# Antibody recognition of an acidic helical surface on a bacterial DNA-binding protein

A lone tyrosine stands out in a largely helical site rich in glutamate, aspartate and glutamine. The site belongs to the target, a bacterial DNA-binding protein, and the binder is an antibody Fv. All structures here are computed, so every effect on binding is a prediction rather than a measurement.

Target sequence: MSPESNNLIPGSPKEWLVRAKSNLALARAEKPKEVFWEDMCYNAQQAAEKALKAVLQHFQITFRFIHDLEELIDTLEKSGITFPSDLKQAAVLTQYAIETRYPGHFEEITEADYRQALEIANRLVEWAEDVISAHNRNQELK

Starting Fv: VH: EVKLEESGGGLVQPGGSLKLSCAASGFTVSKYVMSWVRQTPDKRLELVAATGLKSSSIYYPDSVKGRFTISRDRAKNTLYLQMSSLKSEDTAMYYCTRIRRLAPGGFFYWGQGTLVTVSA VL: DIVMTQSQKFMSTSVGDRVTVTCKASQNIYSFLAWYQQKPGQSPKGLIYSASFRASGVPDRFIGSGSGTDFTLTISNVQSGDLAEYFCQQNLEFLSTFGAGTKLELK

Modelled complex:
Amino acid sequence: MSPESNNLIPGSPKEWLVRAKSNLALARAEKPKEVFWEDMCYNAQQAAEKALKAVLQHFQITFRFIHDLEELIDTLEKSGITFPSDLKQAAVLTQYAIETRYPGHFEEITEADYRQALEIANRLVEWAEDVISAHNRNQELK
Amino acid sequence: EVKLEESGGGLVQPGGSLKLSCAASGFTVSKYVMSWVRQTPDKRLELVAATGLKSSSIYYPDSVKGRFTISRDRAKNTLYLQMSSLKSEDTAMYYCTRIRRLAPGGFFYWGQGTLVTVSA
Amino acid sequence: DIVMTQSQKFMSTSVGDRVTVTCKASQNIYSFLAWYQQKPGQSPKGLIYSASFRASGVPDRFIGSGSGTDFTLTISNVQSGDLAEYFCQQNLEFLSTFGAGTKLELK
């Protein structure tokens, strides 16, 4: 069954978050033998990117449509949103959305790299949900 | 082959300054997370500066914040550590390190180190 | 700050033995842990990343395990070349921190 994406307002925080969870589900899936760890890591990066964009959109903060997670995090912090220091390494996932092969000197992307990418993405999606939910509860009490 | 070579260590008085260099080959310094890690005489390891993928993303522990500055020279492919207001507790072997390409926080490339001694 | 504790500063062993070095984090660091080996007069060398994955060229007798707050490095069939100091490091944060080290010595 597909998610109820056709009931979402385009560009809304809810749409960004539903799309983030879709990428996270792909990243969690059992890897087929033909799939590279790079492909799994790409989905983890997409989940993280969309989770950040959901929060930015929720707080009506202007951001560029980019894969650079470090820029998205910087934009959040400059706008006064507290970002967890233990999630700032999400910036490293940016490289999985960009072809980054360089001549002669690269370590292969491994299952360990994937597991760390997935952990970061999972925590970032959870953080995004919590921040948005907490803010909605505060607005309801005011 | 990845190589890191530190230089610029030496004997300096308290309150003095010193600039460490790390010449890199086999990769481009601006494309990797790089750090300075020191090892004090009691063998303890402490990260004293790290740079993210952007030159504006720079991290220092409180023990050296405001006294140490990490920087890169892209043209020379070199990482620097400018140290000022040096104290006796800054005496250590200083290592230049590079992260694995895509793994957070693992410093698997290390130079040979350069010794800094802060003594009256 | 995330404090990394290696409770044993020294461990004595014999060639062929199995030794376990422990490391405890002051908070959940998931699997964001690395192990380093340092022989006298040398720079630290990466052994294990992501708690349990061996770096290239590291013998199978080095086994990292654990997650959360409690981690171990087990060295089976200890060789004389394994006489070194072993450090754990959390890398959950960019401002990573190290344990104080455990020195492995022959009896």

Binder residues carry H: or L: for the heavy or light chain, target residues have no prefix, and numbering is sequential along each chain. Each round modifies the parent, the best design so far.

In the starting heavy chain, H:Lys54 and H:Arg100 form salt bridges with Asp68 and Asp113, respectively, while H:Ser57 hydrogen-bonds to Glu70. The light chain lays aromatic rings against the helices that carry Gln89 and Gln116.

## CDR-H2, CDR-H3 and the light-chain loops

Round 1 introduces H:Tyr59Trp, H:Tyr109Val and L:Ser50Asn, and the variant is predicted to bind far more weakly than the parent. Valine cannot keep the hydrogen bond from H:Tyr109 to Glu107. H:Tyr59 has no steady contact, and L:Ser50 only grazes Ala112 and Gln116. The variant cannot be placed reliably on the target, so the cause remains open.

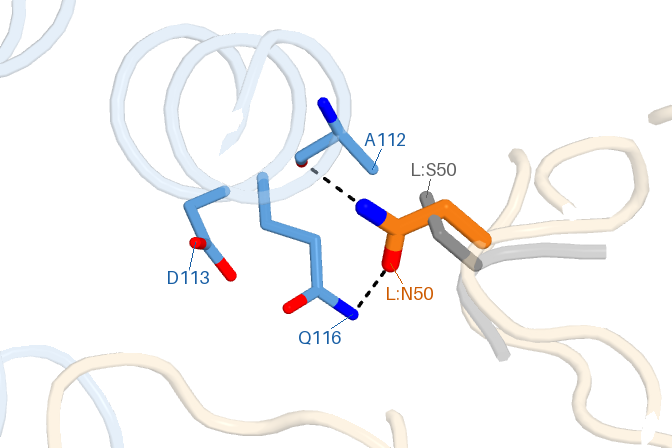
L:Ser50Asn near Ala112, Asp113 and Gln116, with the old side chain gray, the new one orange and target residues blue. Throughout, dashed lines are the polar contacts of just the one model drawn; the discussion ignores those that don't recur across predictions.

In round 2, H:Lys54Arg, H:Ala103Thr and L:Glu93Asp bring a predicted decline in binding. H:Arg54 adds salt bridges to Glu71 and Asp74, and H:Thr103 hydrogen-bonds to Gln116. The shorter L:Asp93, however, loses the hydrogen bond to Ser85 and the packing against Asp86, which may outweigh those gains.

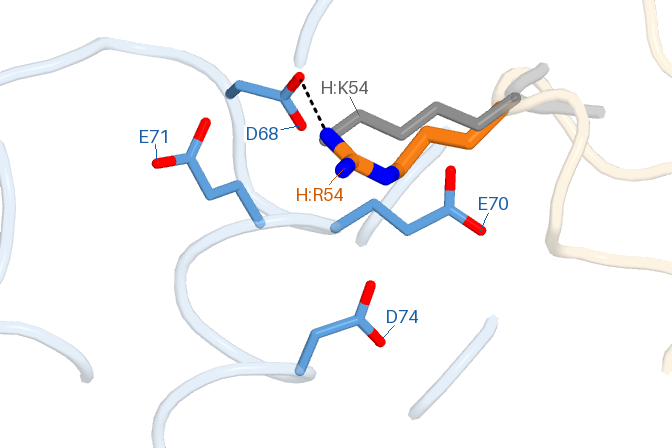
H:Lys54Arg with Asp68, Glu70, Glu71 and Asp74.

For L:Leu92Glu and L:Phe94Glu in round 3, the prediction is greatly weakened binding. In the parent, these CDR-L3 side chains rest on Asp86 and on Lys88, Gln89 and Val92, respectively. No dependable complex emerges, plausibly because the glutamates remove nonpolar packing and bring negative charge close to Asp86.

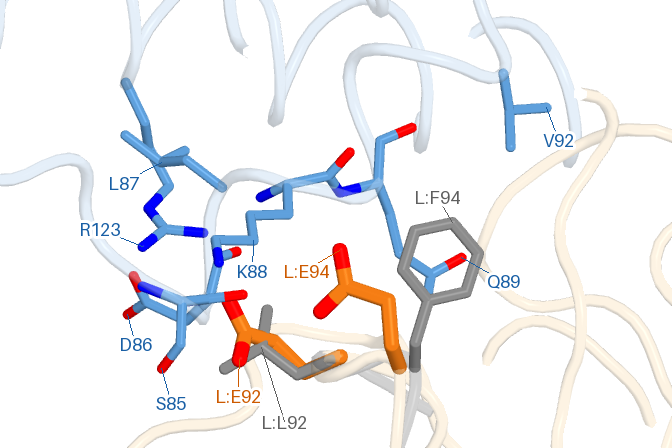
L:Leu92Glu and L:Phe94Glu overlaid on the parent's pose, near Asp86, Lys88, Gln89 and Val92.

What H:Lys54Pro and L:Phe53Leu do in round 4 is sharply reduce predicted binding. Proline cannot form the CDR-H2 salt bridge to Asp68 and restricts the backbone that bonds to Glu70, while leucine replaces the CDR-L2 ring lying on Ala112. Either could explain why the variant finds no clear placement.

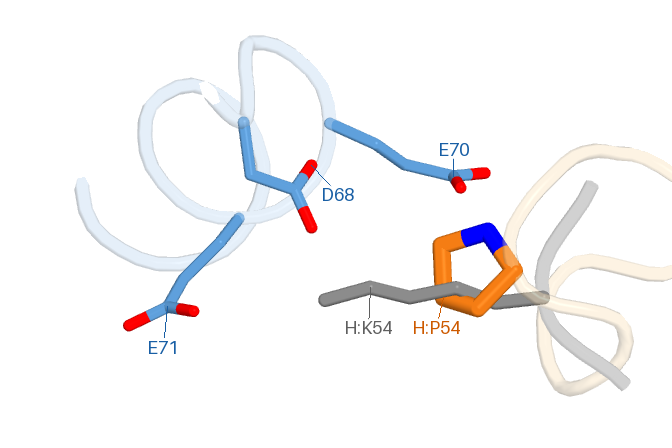
H:Lys54Pro overlaid on the parent's pose, beside Asp68, Glu70 and Glu71.

With H:Lys54Arg and H:Pro104Leu in round 5, the binder's modelled hold is about the same. Arginine repeats the lysine's contacts with Asp68 and Glu70. H:Leu104 keeps Gln89, reaches Val92 and gains a backbone hydrogen bond to Gln116. The added contacts yield no evident benefit, and the parent stays.

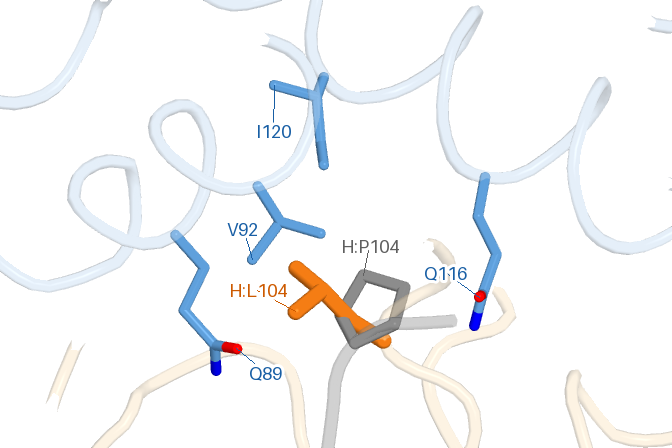
H:Pro104Leu among Gln89, Val92, Gln116 and Ile120.

Round 6 combines H:Arg100Lys, H:Arg101His and L:Phe94Asn, giving what is expected to be a much weaker binder than the parent. H:Arg100 normally pairs with Asp113, whereas H:Arg101 only brushes Glu107. The variant's geometry is uncertain, but a disturbed salt bridge or loss of the ring over Val92 could contribute.

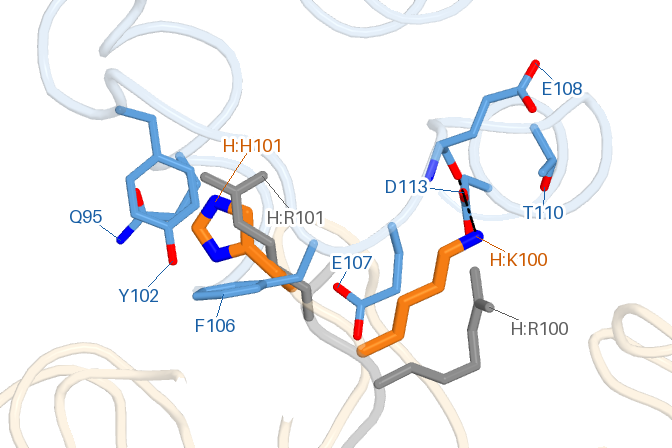
H:Arg100Lys and H:Arg101His near Glu107, Glu108 and Asp113.

## The CDR-H1 edge and the light-chain aromatics

Introducing H:Gly26Tyr, H:Tyr32Val and L:Phe53Asn in round 7 produces a steep decline in predicted binding. In the parent, H:Gly26 scarcely reaches His105 and H:Tyr32 makes no lasting contact. With no reliable complex to inspect, an altered CDR-H1 shape and lost packing between L:Phe53 and Ala112 are both possible causes.

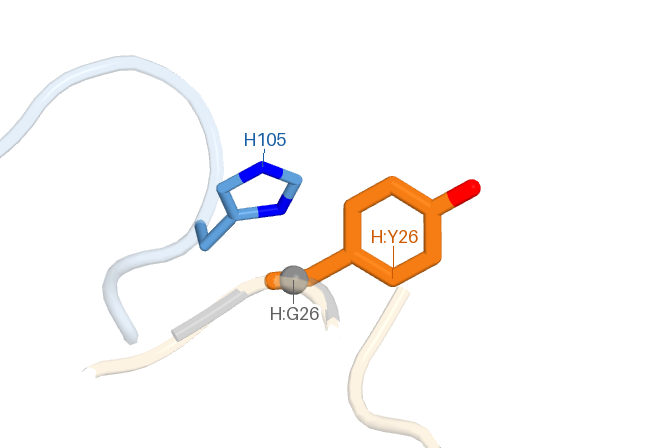
H:Gly26Tyr overlaid on the parent's pose, beside His105.

For round 8, with H:Gly26Leu, L:Leu92Ala and L:Phe94Tyr, the computed result is far weaker binding. Alanine offers Asp86 less surface, and tyrosine adds a hydroxyl to the ring covering Lys88, Gln89 and Val92. Leucine may also strain CDR-H1 where glycine allows flexibility. The variant has no convincing placement, and these effects cannot be separated.

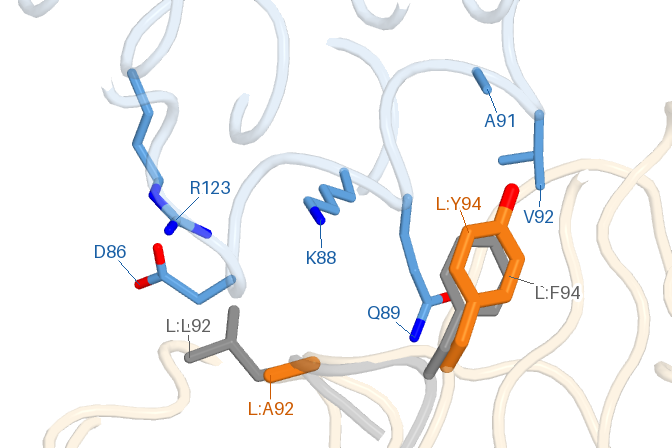
L:Leu92Ala and L:Phe94Tyr with Asp86, Lys88, Gln89 and Val92.

The effect of H:Gly26Arg, H:Leu102Pro and L:Phe94Asn in round 9 is to cut predicted binding severely. Proline removes the leucine that lies against Gln95 and may distort CDR-H3. The CDR-H1 glycine and CDR-L3 ring are also replaced again, so the poorly defined complex cannot be blamed on one change.

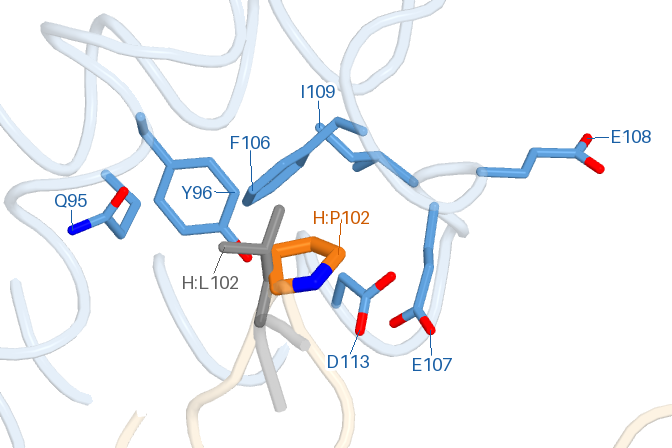
H:Leu102Pro near Gln95, Tyr96, Ile109 and Asp113.

In the round 10 variant, H:Leu53Ser, H:Lys54Arg and L:Tyr30Phe, the predicted hold on the target is weaker. Position H:53 stays in marginal contact, but H:Arg54 this time lacks the Asp68 salt bridge. L:Phe30 still rests on Glu119 and Arg123, yet has no hydroxyl to bond with the latter. These polar losses may explain the decline.

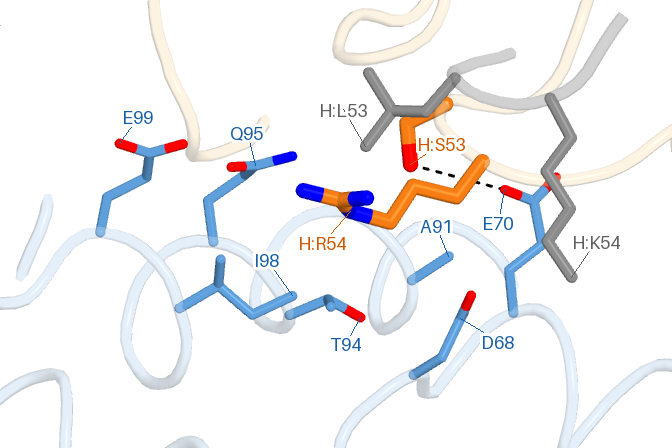
H:Leu53Ser and H:Lys54Arg with Asp68, Glu70, Ala91 and Gln95.

Round 11 makes H:Lys31Phe, H:Ser57Lys and H:Arg101Tyr, and against the parent this is modelled as a far weaker binder. Of the original residues, only H:Ser57 has a firm contact, with Glu70. Lysine might seem suited to that acidic neighbor, but no trustworthy complex results, and the contacts do not explain so large a drop.

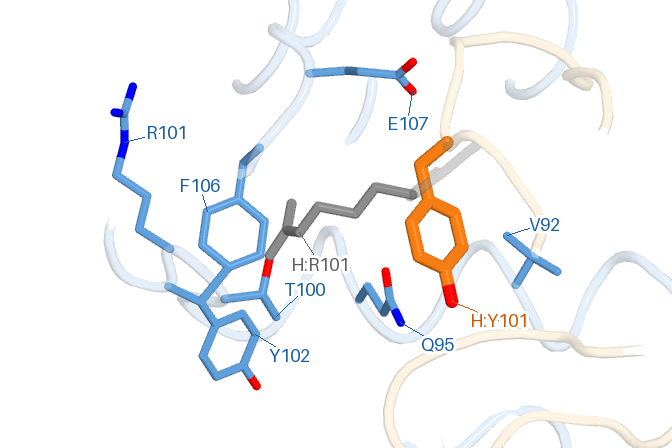
H:Arg101Tyr overlaid on the parent's pose, near Gln95, Phe106 and Glu107.

In round 12, L:Phe32Pro and L:Tyr49Asn lead to a large fall in expected binding. L:Phe32 in CDR-L1 spans Gln116, Glu119 and Ile120, and the framework residue L:Tyr49 covers Ala112. The smaller replacements probably leave this helix face uncovered, although their placement is unresolved. The starting design remains the parent.

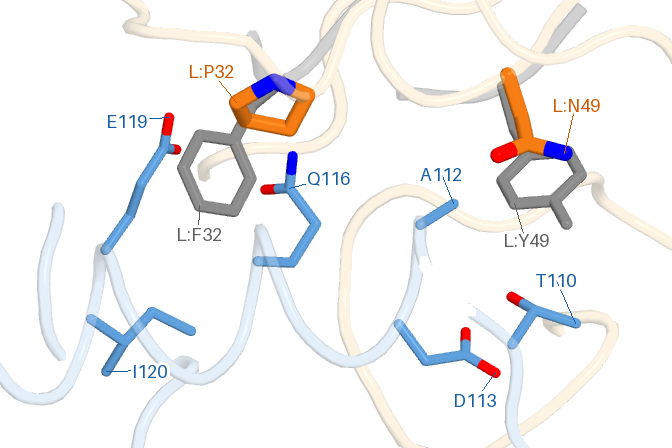
L:Phe32Pro and L:Tyr49Asn with Ala112, Gln116, Glu119 and Ile120.

## The CDR-H3 tip and the surface around Glu70

For H:Ser57Asn, H:Leu102Thr and H:Ala103Ser in round 13, the prediction is improved binding. H:Asn57 keeps the Glu70 contacts and adds a hydrogen bond to Asp74. H:Thr102 still touches Gln95 and now both packs against and hydrogen-bonds to Tyr96. H:Ser103 bonds to Asp113 and Gln116, where alanine hardly reaches the target.

Small hydrogen-bond donors appear to suit this polar, acidic surface, though no single change can take the credit. Nearby, H:Arg100 gains a bond to the Glu108 backbone. All three changes pass into the new parent.

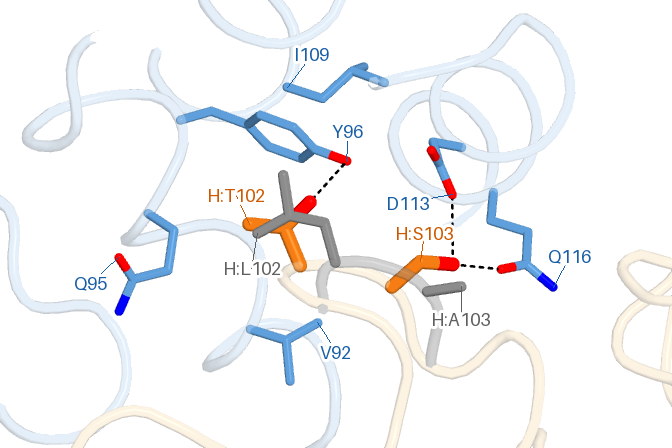
H:Leu102Thr and H:Ala103Ser with Gln95, Tyr96, Asp113 and Gln116.

What H:Arg100Lys, H:Thr102Leu and H:Pro104Phe do in round 14 is reduce predicted binding. H:Phe104 spreads from Gln89 across Val92, Leu93, Gln116, Ala117 and Ile120, and H:Leu102 reaches Ile109 but bonds to Tyr96 only through the backbone. H:Lys100 gives up Asp113 and Glu108 to lie against Glu107, and H:Ser103 loses its Gln116 bond. The broader packing apparently fails to repay the lost polar contacts.

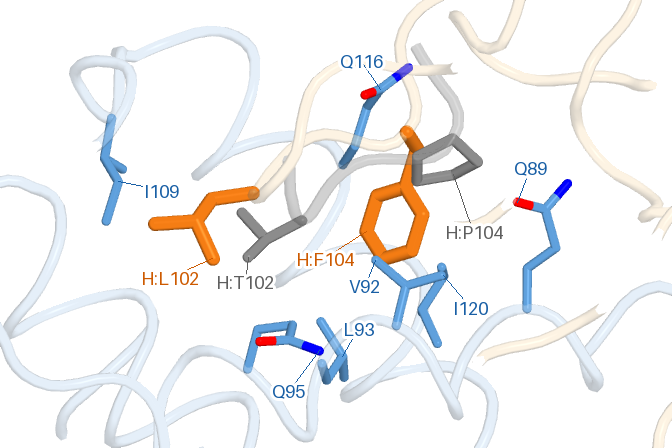
H:Thr102Leu and H:Pro104Phe among Gln89, Val92, Gln95, Ile109 and Ile120.

With H:Asn57Trp and H:Ile99Val in round 15, the binder's predicted hold is stronger. H:Trp57 trades the hydrogen bonds to Glu70 and Asp74 for packing against Glu70, Ile73, Lys88 and Ala91. Its broad indole plausibly covers a nonpolar patch beyond the reach of serine or asparagine. H:Val99 loses the isoleucine's faint touch on Val92, though an indirect contribution remains possible.

Elsewhere, L:Ser50 gains a hydrogen bond to Gln116 and H:Thr102 gains a backbone bond to Tyr96 while leaving Gln95. H:Lys54 releases Glu71. Both changes are carried forward.

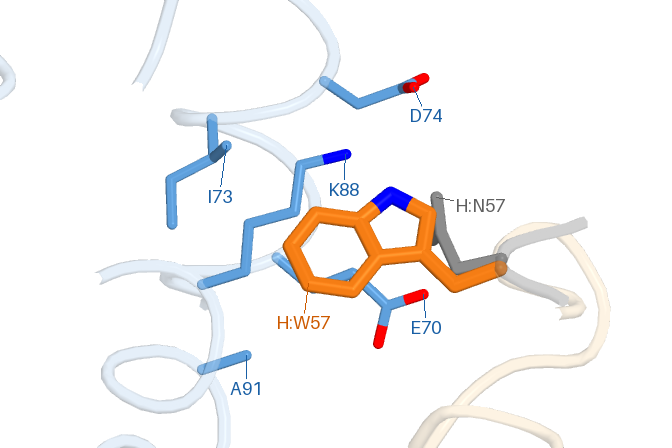
H:Asn57Trp with Glu70, Ile73, Asp74, Lys88 and Ala91.

Round 16 introduces H:Gly52Arg, H:Ser103Thr and H:Gly105Lys, and the variant is predicted to be much the weaker binder. Neither glycine makes appreciable contact, so long charged replacements may crowd or reshape their loops. H:Ser103 bonds to Gln116, as threonine also does in round 2, which makes the glycine changes the likelier cause. No reliable complex is available to confirm this.

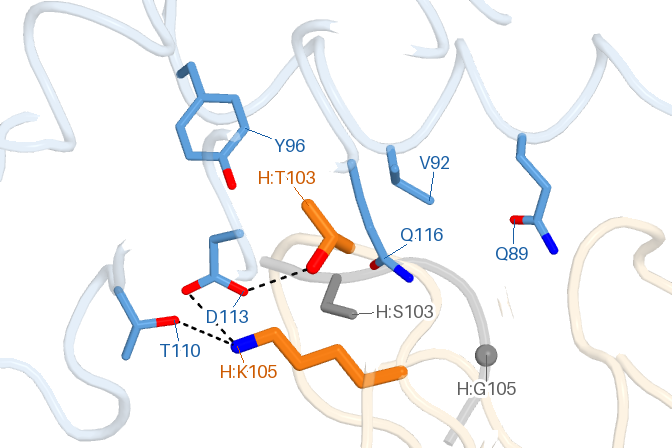
H:Ser103Thr and H:Gly105Lys near Gln89, Tyr96, Asp113 and Gln116.

## The whole interface

The best design is the round 15 variant, which differs from the start by H:Ser57Trp, H:Ile99Val, H:Leu102Thr and H:Ala103Ser. It is predicted to bind far better than the starting Fv, and its interface is modelled with moderate confidence.

Final Fv: VH: EVKLEESGGGLVQPGGSLKLSCAASGFTVSKYVMSWVRQTPDKRLELVAATGLKSSWIYYPDSVKGRFTISRDRAKNTLYLQMSSLKSEDTAMYYCTRVRRTSPGGFFYWGQGTLVTVSA VL: DIVMTQSQKFMSTSVGDRVTVTCKASQNIYSFLAWYQQKPGQSPKGLIYSASFRASGVPDRFIGSGSGTDFTLTISNVQSGDLAEYFCQQNLEFLSTFGAGTKLELK

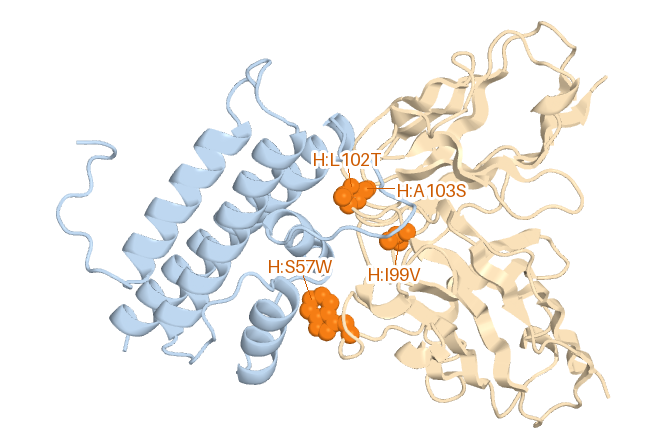
The final complex, with the target pale blue, the binder pale orange and side chains that differ from the start as orange spheres.

The predictions favor a heavy chain that meets the acidic surface with well-placed positive charges, H:Lys54 at Asp68 and H:Arg100 at Asp113. They favor small hydroxyl side chains at H:102 and H:103, facing Tyr96, Asp113 and Gln116, and a large aromatic at H:57 over Ile73 and Ala91. On the light chain, they support keeping the rings of L:Tyr30, L:Phe32, L:Tyr49, L:Phe53 and L:Phe94 against the helices, with L:Leu92 and L:Glu93 beside Asp86 and Ser85.

Because every round combines changes, these preferences are inferences. Within that limit, the predictions argue against new acidic residues in CDR-L3, prolines at contact positions, bulky replacements for loop glycines, and extra packing gained at the expense of the Asp113 salt bridge.